Target, a dihydrodipicolinate synthase family protein from Lactobacillales: MDLTNATIITAMVTPFQESGEIDFDKLPQLVDYLLANHTEGVILAGTTGESPTLTHEEELQLFQRIIELIDGRIPIICGVGTNDTRDSVAFVKELATIAGIDAVLAVVPYYNKPNQEGMYQHFKTIAEASELPIILYNVPGRPAACLEVETTLRLAQLEKIVAIKE

Starting minibinder, 78 residues: GDSRRLYDRYYREARRLLERLRAKFERYLARNGPRRSRPIIVAFDGDSDFERAERIFDRFLERGFPPFPLLIDFEVPR

Predicted structure:
Amino acid sequence: MDLTNATIITAMVTPFQESGEIDFDKLPQLVDYLLANHTEGVILAGTTGESPTLTHEEELQLFQRIIELIDGRIPIICGVGTNDTRDSVAFVKELATIAGIDAVLAVVPYYNKPNQEGMYQHFKTIAEASELPIILYNVPGRPAACLEVETTLRLAQLEKIVAIKE
Amino acid sequence: GDSRRLYDRYYREARRLLERLRAKFERYLARNGPRRSRPIIVAFDGDSDFERAERIFDRFLERGFPPFPLLIDFEVPR
């Protein structure tokens, strides 16, 4: 995957039925809409506010369905929205077993308010465990939990760390 | 509808910002040469204001590591 071939990548919203279950029947229309509007990649279930509302199994079902619908036409980036290094490592290893995922989006941890070295070690551990490219994610509005430029540049020396979302 | 027009507007504004930042990237490299075999890619959140995106770009540039700019997380209108 070469992100320099893309200009705009879209975070895809998850449609829900009134029951609270994922509305899988609406996904083909959403994918068609994105493709018709020149979306050059999608981010799934890694956006702030959506990841905590899905079970692990629901996330995997969603990923698999979107992979089928997109059918290799644009890159698929899956969010890893946890503050726990061990859980993040386990999840990126699991995602690597799923054909059709192009990269992961890994959020800066904020719960324990790690310093820059703690953030560096967190992402380094994930990068060493991941077969997939990693996009770092500094969440706007979390000033106590963001990567500084120097820490980002340090992480960028690692082969798997390809981008940062600011 | 209104959602589609809002999406098209954000798309055009985002492209204009990225063209401006990519011109800054290219001017820097022409003047100074590259410092990395590949540039770091910086993707700006689509709901950030453009002044913030430019400040972030400039922070990398001031360190001598011009980023290649990209836009991620542009929401689909509902």
């Amino acid at each position: 995957m070469d992100l320099t071939n893309a200009t705009i990548i879209t975070a895809m919203v998850t449609p829900f039925q009134e029951s609270g279950e994922i509305d899988f029947d609406k996904l083909p229309q959403l994918v068609d809409y994105l493709l018709a509007n020149h979306t050059e990649g999608v981010i799934l279930a890694g956006t702030t506010g959506e990841s905590p509302t899905l079970t692990h199994e629901e996330e995997l079902q969603l990923f698999q369905r979107i992979i089928e619908l997109i059918d290799g036409r644009i890159p698929i980036i899956c969010g890893v929205g946890t503050n726990d290094t061990r859980d993040s490592v386990a999840f990126v290893k699991e995602l690597a077993t799923i054909a059709g995922i192009d990269a992961v989006l890994a959020v800066v941890p904020y719960y324990n308010k790690p310093n820059q070295e703690g953030m560096y070690q967190h992402f380094k551990t994930i990068a060493e465990a991941s077969e997939l490219p990693i996009i770092l994610y500094n969440v706007p509005g979390r000033p106590a939990a963001c990567l500084e430029v120097e820490t980002t540049l340090r992480l960028a020396q690692l082969e798997k760390i390809v981008a940062i979302k600011e | 509808g209104d959602s589609r027009r809002l999406y098209d507007r954000y798309y055009r504004e985002a492209r204009r910002l990225l063209e401006r930042l990519r011109a800054k990237f290219e001017r820097y490299l022409a003047r100074n040469g590259p410092r990395r075999s590949r540039p770091i890619i910086v993707a700006f959140d689509g709901d950030s204001d453009f002044e913030r995106a430019e400040r972030i770009f400039d922070r990398f540039l001031e360190r001598g590591f011009p980023p290649f700019p990209l836009l991620i997380d542009f929401e689909v209108p509902r």

The site has two main parts. The binder's first strand pairs with the target strand around Ile164, while its second helix lies against the target helix bearing Val149, Glu150 and Leu153. The binder's second strand pairs with target residues Thr7 to Ile9, with its first helix nearby. None of these binders has been made or assayed, so every structure and binding effect is a computed prediction.

## Round 1: Position 18

Problem: Leu18, in the binder's first helix, rests against target Thr7. What does Leu18→Tyr do?

Solution: Predicted affinity increases, and this becomes the working design. Tyr18 still meets Thr7, but the pose shifts: binder Ile40 gains contact with target Val162 and Ala163, while hydrogen bonds to the target backbone at Ala6 and Ala156 disappear. The benefit may come from this reseating, since the local contact alone does not explain it.

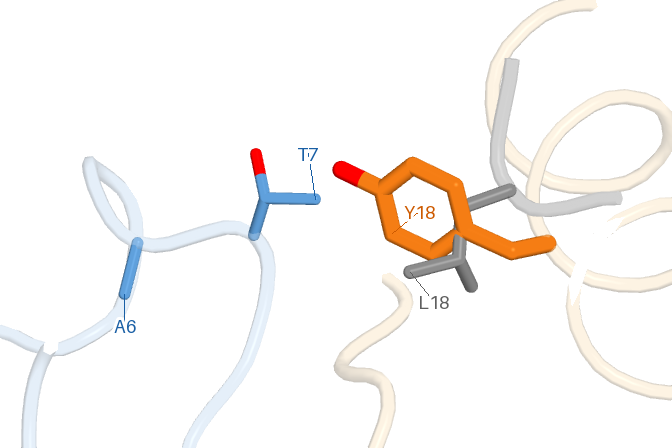
Leu18→Tyr beside target Ala6 and Thr7, with the old side chain gray, the new one orange and target residues blue. Each close-up shows one of several predicted models, with close polar atoms joined by dashes; a bond that most other predictions lack is treated as absent in the text.

## Round 2: Position 59

Problem: In the binder's second helix, Arg59 touches target Val149 and forms a salt bridge with Glu150. How does Arg59→Gln compare?

Solution: It ranks about the same, so Arg59 stays. Glutamine keeps the Val149 contact without the salt bridge, suggesting that the charge pair contributes little.

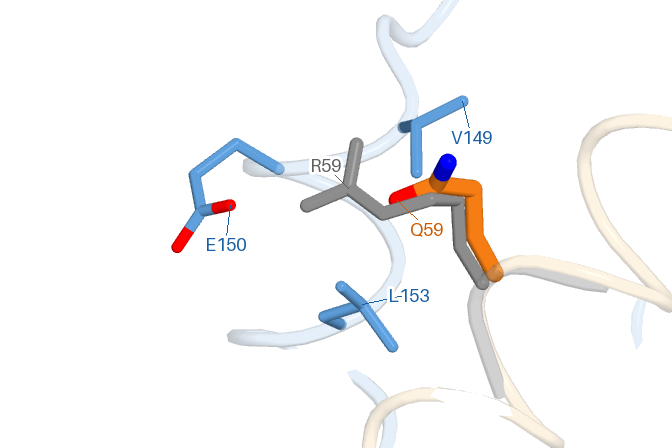
Arg59→Gln near target Val149, Glu150 and Leu153.

## Round 3: Position 43

Problem: Ala43, in the binder's first strand, makes backbone hydrogen bonds with target Ile164 and Glu166 and touches Lys165. What follows from Ala43→Val?

Solution: Predicted affinity decreases sharply, and the change is dropped. Valine keeps those contacts, but in the second strand binder Leu71 loses target Ile8, and binder Ile72 loses target Ile43. The branched side chain probably crowds a tight space and disturbs nearby packing.

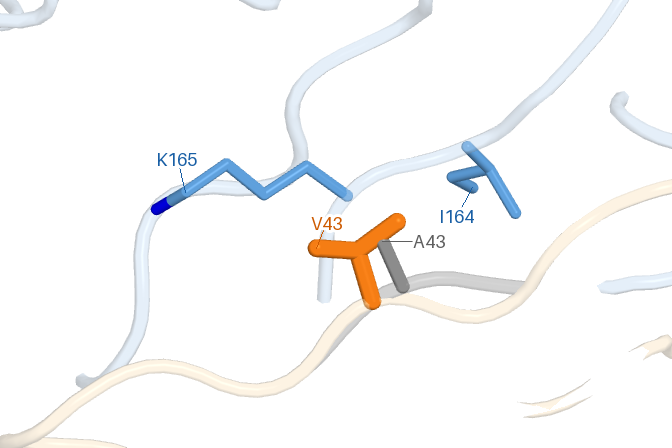
Ala43→Val beside target Ile164 and Lys165.

## Round 4: Position 43 again

Problem: The same alanine, paired with target Ile164 and Glu166 and touching Lys165, now becomes aromatic. How does Ala43→Phe fare?

Solution: It ranks far worse, and Ala43 remains. The ring reaches target Leu3, Ile9, Ile77, Ile135 and Ala163 while keeping the original contacts. However, binder Arg52, Ile56 and Leu70 lose their holds on target Leu147, Val149 and Ile9, respectively. As with valine, extra bulk seems to be accommodated at the expense of the surrounding interface.

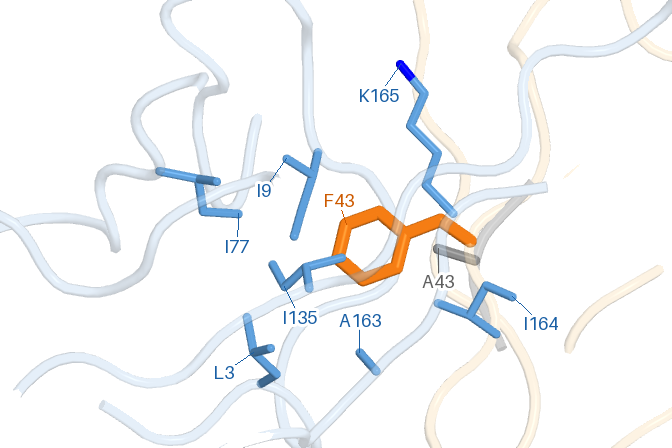
Ala43→Phe among target Leu3, Ile9, Ile77, Ile135, Ala163, Ile164 and Lys165.

## Round 5: Position 41

Problem: Binder Ile41, also in the first strand, lies against target Leu3, Thr4 and Ala163 and pairs with the backbone of Val162 and Ile164. What is the effect of Ile41→Gln?

Solution: The change is predicted to impair binding and is set aside. Backbone pairing and the Ala163 contact survive, but Leu3 and Thr4 are lost, and binder Leu70 leaves target Ala6. A polar amide is probably a poor match for this largely nonpolar patch.

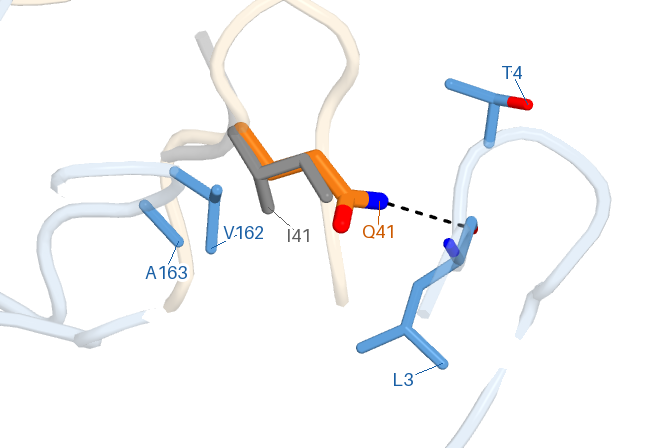
Ile41→Gln near target Leu3, Thr4, Val162 and Ala163.

## Round 6: Position 38

Problem: From the loop before the binder's first strand, Arg38 donates a hydrogen bond to the backbone of target Leu158. What happens with Arg38→Val?

Solution: The variant underperforms in silico and is not kept. Val38 has no lasting contact with the target. It likely lacks both the reach and the donor group needed to engage this loop's backbone carbonyls.

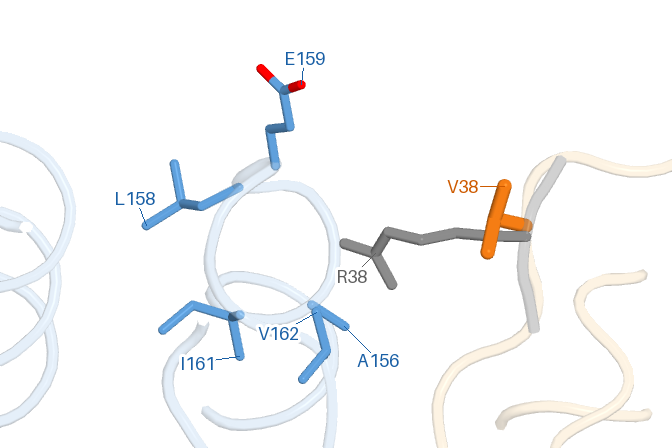
Arg38→Val near target Ala156, Leu158, Glu159, Ile161 and Val162.

## Round 7: Position 40

Problem: Ile40, in the binder's first strand, contacts target Ala156, Val162 and Ala163. How does Ile40→Phe rank?

Solution: It ranks better and joins the working design. The ring retains those partners and adds target Thr152, Ile161 and Ile164. Elsewhere, binder Arg52 trades its hydrogen bond to target Leu147 for one to Asn138, and binder Ile41 loses target Thr4. Phenylalanine appears to fill the hydrophobic space between the target's helix and strand more completely.

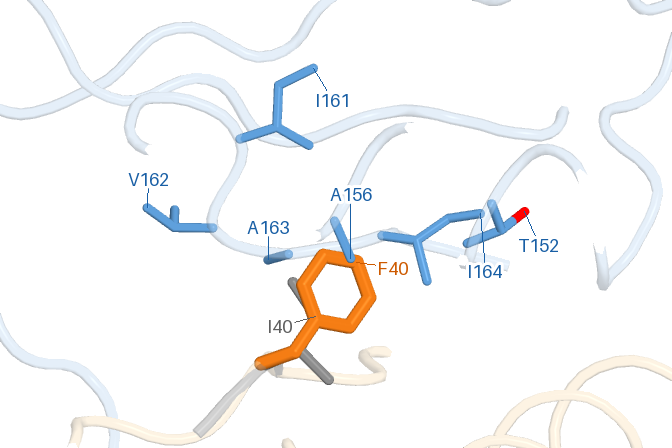
Ile40→Phe among target Thr152, Ala156 and Ile161 through Ile164.

## Round 8: Positions 18 and 75

Problem: Binder Tyr18 touches target Thr7. Glu75, in the binder's last loop, hydrogen-bonds to the backbone of target Ala11 and Val13 and lies against Leu30 and Leu34. What does Tyr18→Leu + Glu75→Lys do?

Solution: Predicted affinity decreases, so neither change is carried forward. Leu18 still touches Thr7, but Lys75 makes no stable contact. The pose moves, bringing the binder's first helix against target Ile8, Asn37 and His38, while binder Ser48 and Arg52 lose hydrogen bonds to target Glu166 and Asn138. Undoing round 1 may account for some of the loss, but this pair cannot separate the two effects.

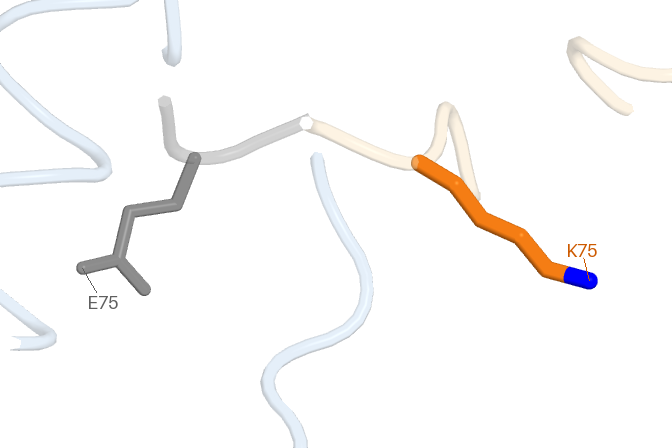
Glu75→Lys, with the old binder superposed on the new pose and no target residue near enough to draw.

## Round 9: Positions 18 and 68

Problem: Binder Tyr18 sits against target Thr7, and Phe68, in the binder's second strand, against target Thr4. How does Tyr18→Gln + Phe68→Asn compare?

Solution: Predicted affinity is essentially unchanged, and both aromatics stay. Gln18 hydrogen-bonds to the backbone of target Thr7, and Asn68 to that of Leu3, Thr4 and Ala6. These bonds may compensate for the lost ring packing, although one change could also be masking the other.

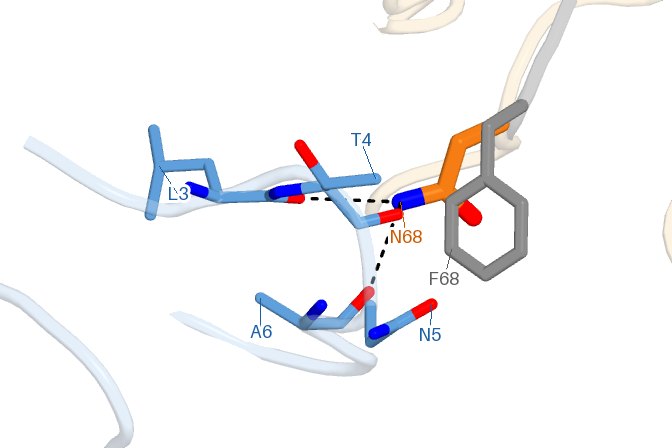
Phe68→Asn beside target Leu3, Thr4, Asn5 and Ala6.

## Round 10: Positions 38 and 56

Problem: Binder Arg38 now touches target Asp2, while Ile56, in the binder's second helix, contacts target Val149 and Glu166. What comes of Arg38→Lys + Ile56→Thr?

Solution: The pair outperforms the working design in silico, and both changes are adopted. Lys38 hydrogen-bonds to the backbone of target Ala156 and Ile161 and lies against Glu159. Thr56 gives up Val149 but hydrogen-bonds to Glu166, and binder Ile41 regains target Thr4. Both new side chains plausibly suit their oxygen-bearing partners, but neither is tried alone, so the credit is shared.

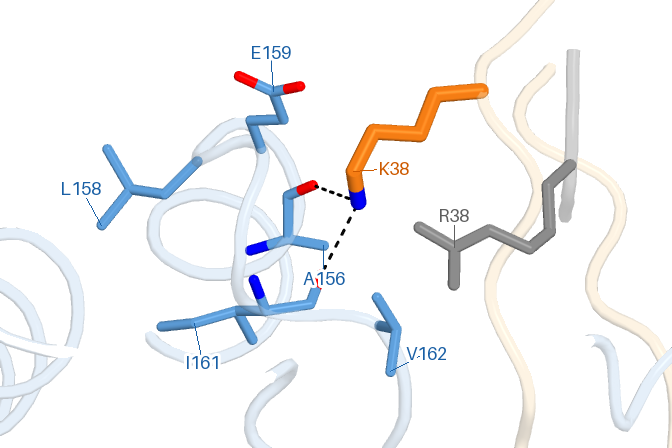
Arg38→Lys near target Ala156, Leu158, Glu159, Ile161 and Val162, with the old binder superposed on the new pose.

## Round 11: Position 73

Problem: Asp73, in the binder's second strand, touches target Ile8 and pairs with the backbone of Ile9 and Ala11. What does Asp73→Glu do?

Solution: The ranking holds about steady, and Asp73 is retained. Glutamate preserves these contacts and adds target Thr10. Backbone pairing, which either acid can supply, is probably this position's main contribution.

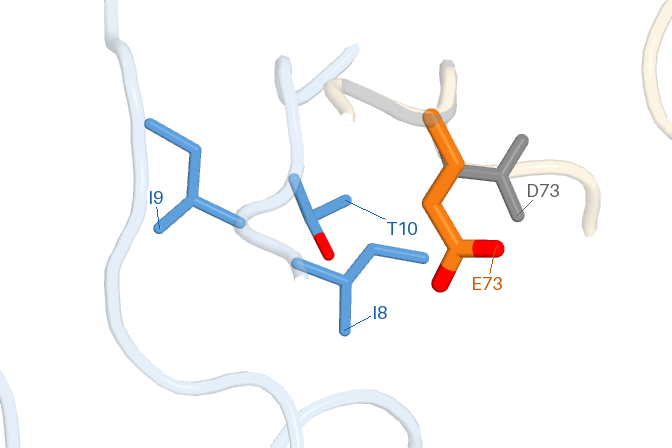
Asp73→Glu alongside target Ile8, Ile9 and Thr10.

## Round 12: Position 63

Problem: In the binder's second helix, Arg63 forms a salt bridge with target Glu150 and rests on Leu153. How does Arg63→Lys fare?

Solution: It performs comparably in silico, leaving the working design as it is. Lysine keeps Leu153 but loses the bridge. As in round 2, a single charge pair with Glu150 appears dispensable.

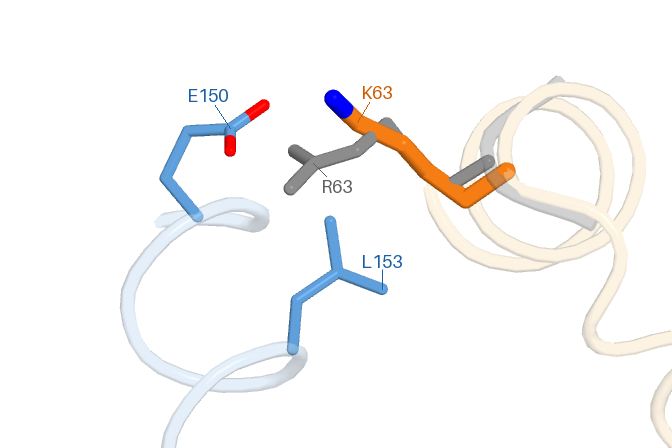
Arg63→Lys near target Glu150 and Leu153.

## Round 13: Position 75

Problem: In the current pose, binder Glu75 only grazes target Thr10, Ala11 and Leu34. What follows from Glu75→Gln?

Solution: No clear effect on binding is predicted, so Glu75 stays. Gln75 pairs with the backbone of target Ala11, touches Met12 and Leu30, and hydrogen-bonds to the Leu30 backbone. Why these added contacts bring no gain is not evident from the model.

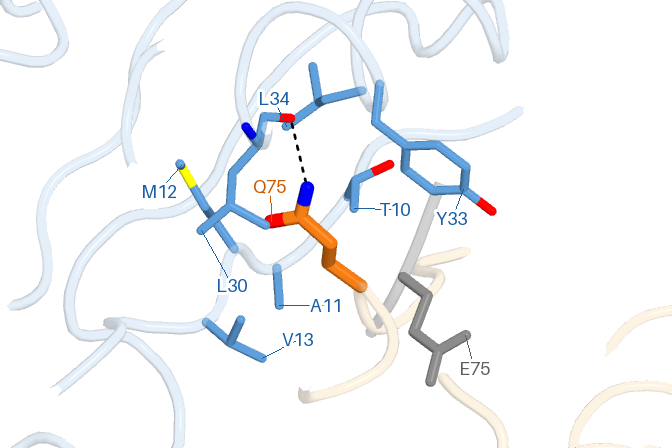
Glu75→Gln near target Thr10 through Val13, Leu30, Tyr33 and Leu34.

## Round 14: Position 68

Problem: Binder Phe68 lies against target Thr4. What is the effect of Phe68→Tyr?

Solution: The two rank about equally, and phenylalanine is kept. Tyrosine makes the same contact, and its hydroxyl apparently finds no useful target partner.

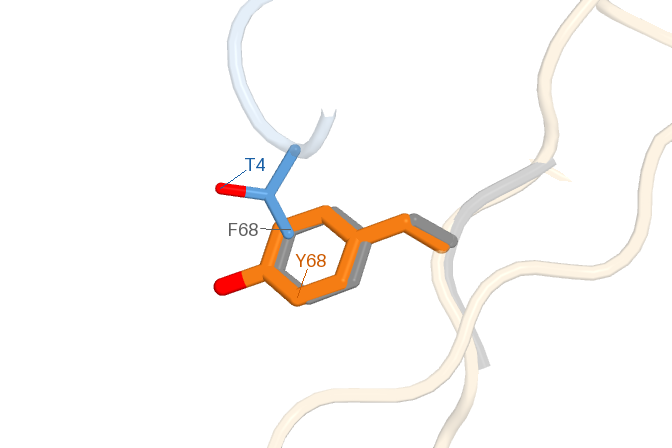
Phe68→Tyr beside target Thr4.

## Round 15: Position 59 again

Problem: Binder Arg59 still touches target Val149 and forms a salt bridge with Glu150. How does Arg59→Lys compare?

Solution: Predicted affinity hardly moves, and Arg59 remains. Lysine, like glutamine, keeps Val149 and loses the bridge. The aliphatic stem common to all three may be enough here.

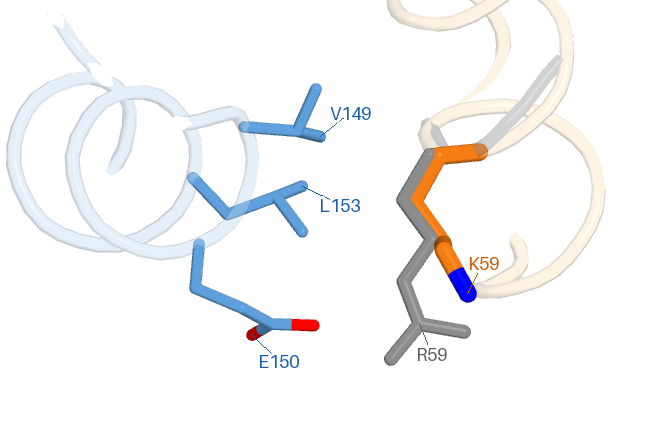
Arg59→Lys near target Val149, Glu150 and Leu153.

## Round 16: Position 77

Problem: Pro77, near the binder's C-terminus, has no persistent target contact. What does Pro77→Leu do?

Solution: It ranks about level with the working design and is not adopted. Leucine reaches target Leu30, but a contact from a probably mobile tail may count for little.

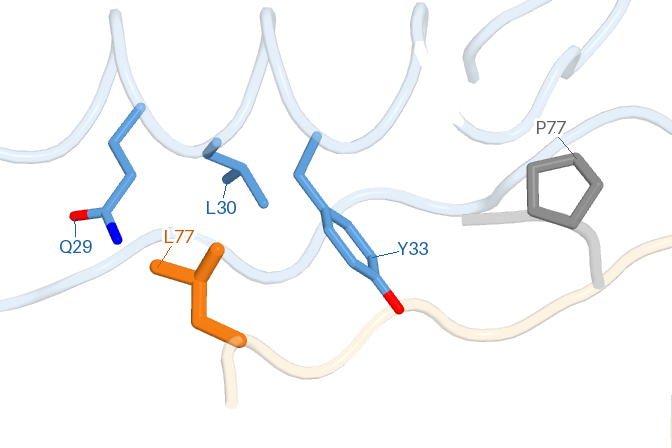
Pro77→Leu near target Gln29, Leu30 and Tyr33, with the old binder superposed on the new pose.

## The resulting design

The best design is the one from round 10, carrying Leu18→Tyr + Arg38→Lys + Ile40→Phe + Ile56→Thr. It ranks far better than the start, and its interface is predicted with confidence.

Final sequence: GDSRRLYDRYYREARRLYERLRAKFERYLARNGPRRSKPFIVAFDGDSDFERAERTFDRFLERGFPPFPLLIDFEVPR

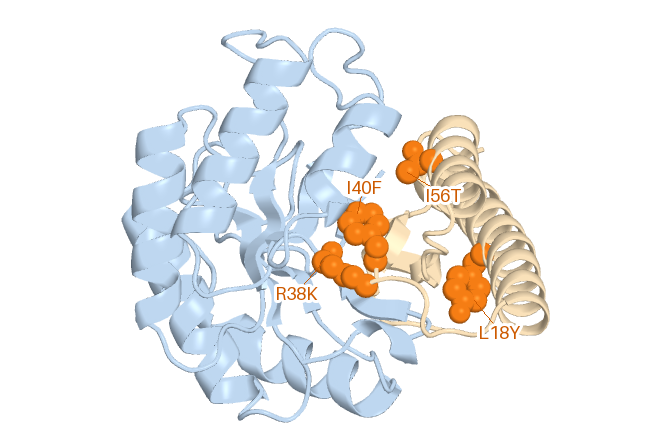
The whole final complex, with the target pale blue, the binder pale orange and side chains that differ from the start as orange spheres.

## What this target wants

The predictions favor a binder that pairs one strand with target Val162 to Glu166 and another with Thr7 to Ala11. The first strand is the most sensitive region tried. It does best with an aromatic ring at binder position 40, between target Ala156 and Ile164, a hydrophobic side chain at 41, against target Leu3, and a small alanine at 43.

Around this core, the models favor tyrosine over leucine at binder position 18, and a long hydrogen-bond donor at 38, with lysine there and threonine at 56 supported as a pair. Binder Phe60, Leu70 and Ile72 supply further hydrophobic packing, though none is varied.

The predictions argue against bulk at 43, a polar side chain at 41 and a short nonpolar one at 38. Individual salt bridges to target Glu150 and extra contacts from the binder's tail make little computed difference.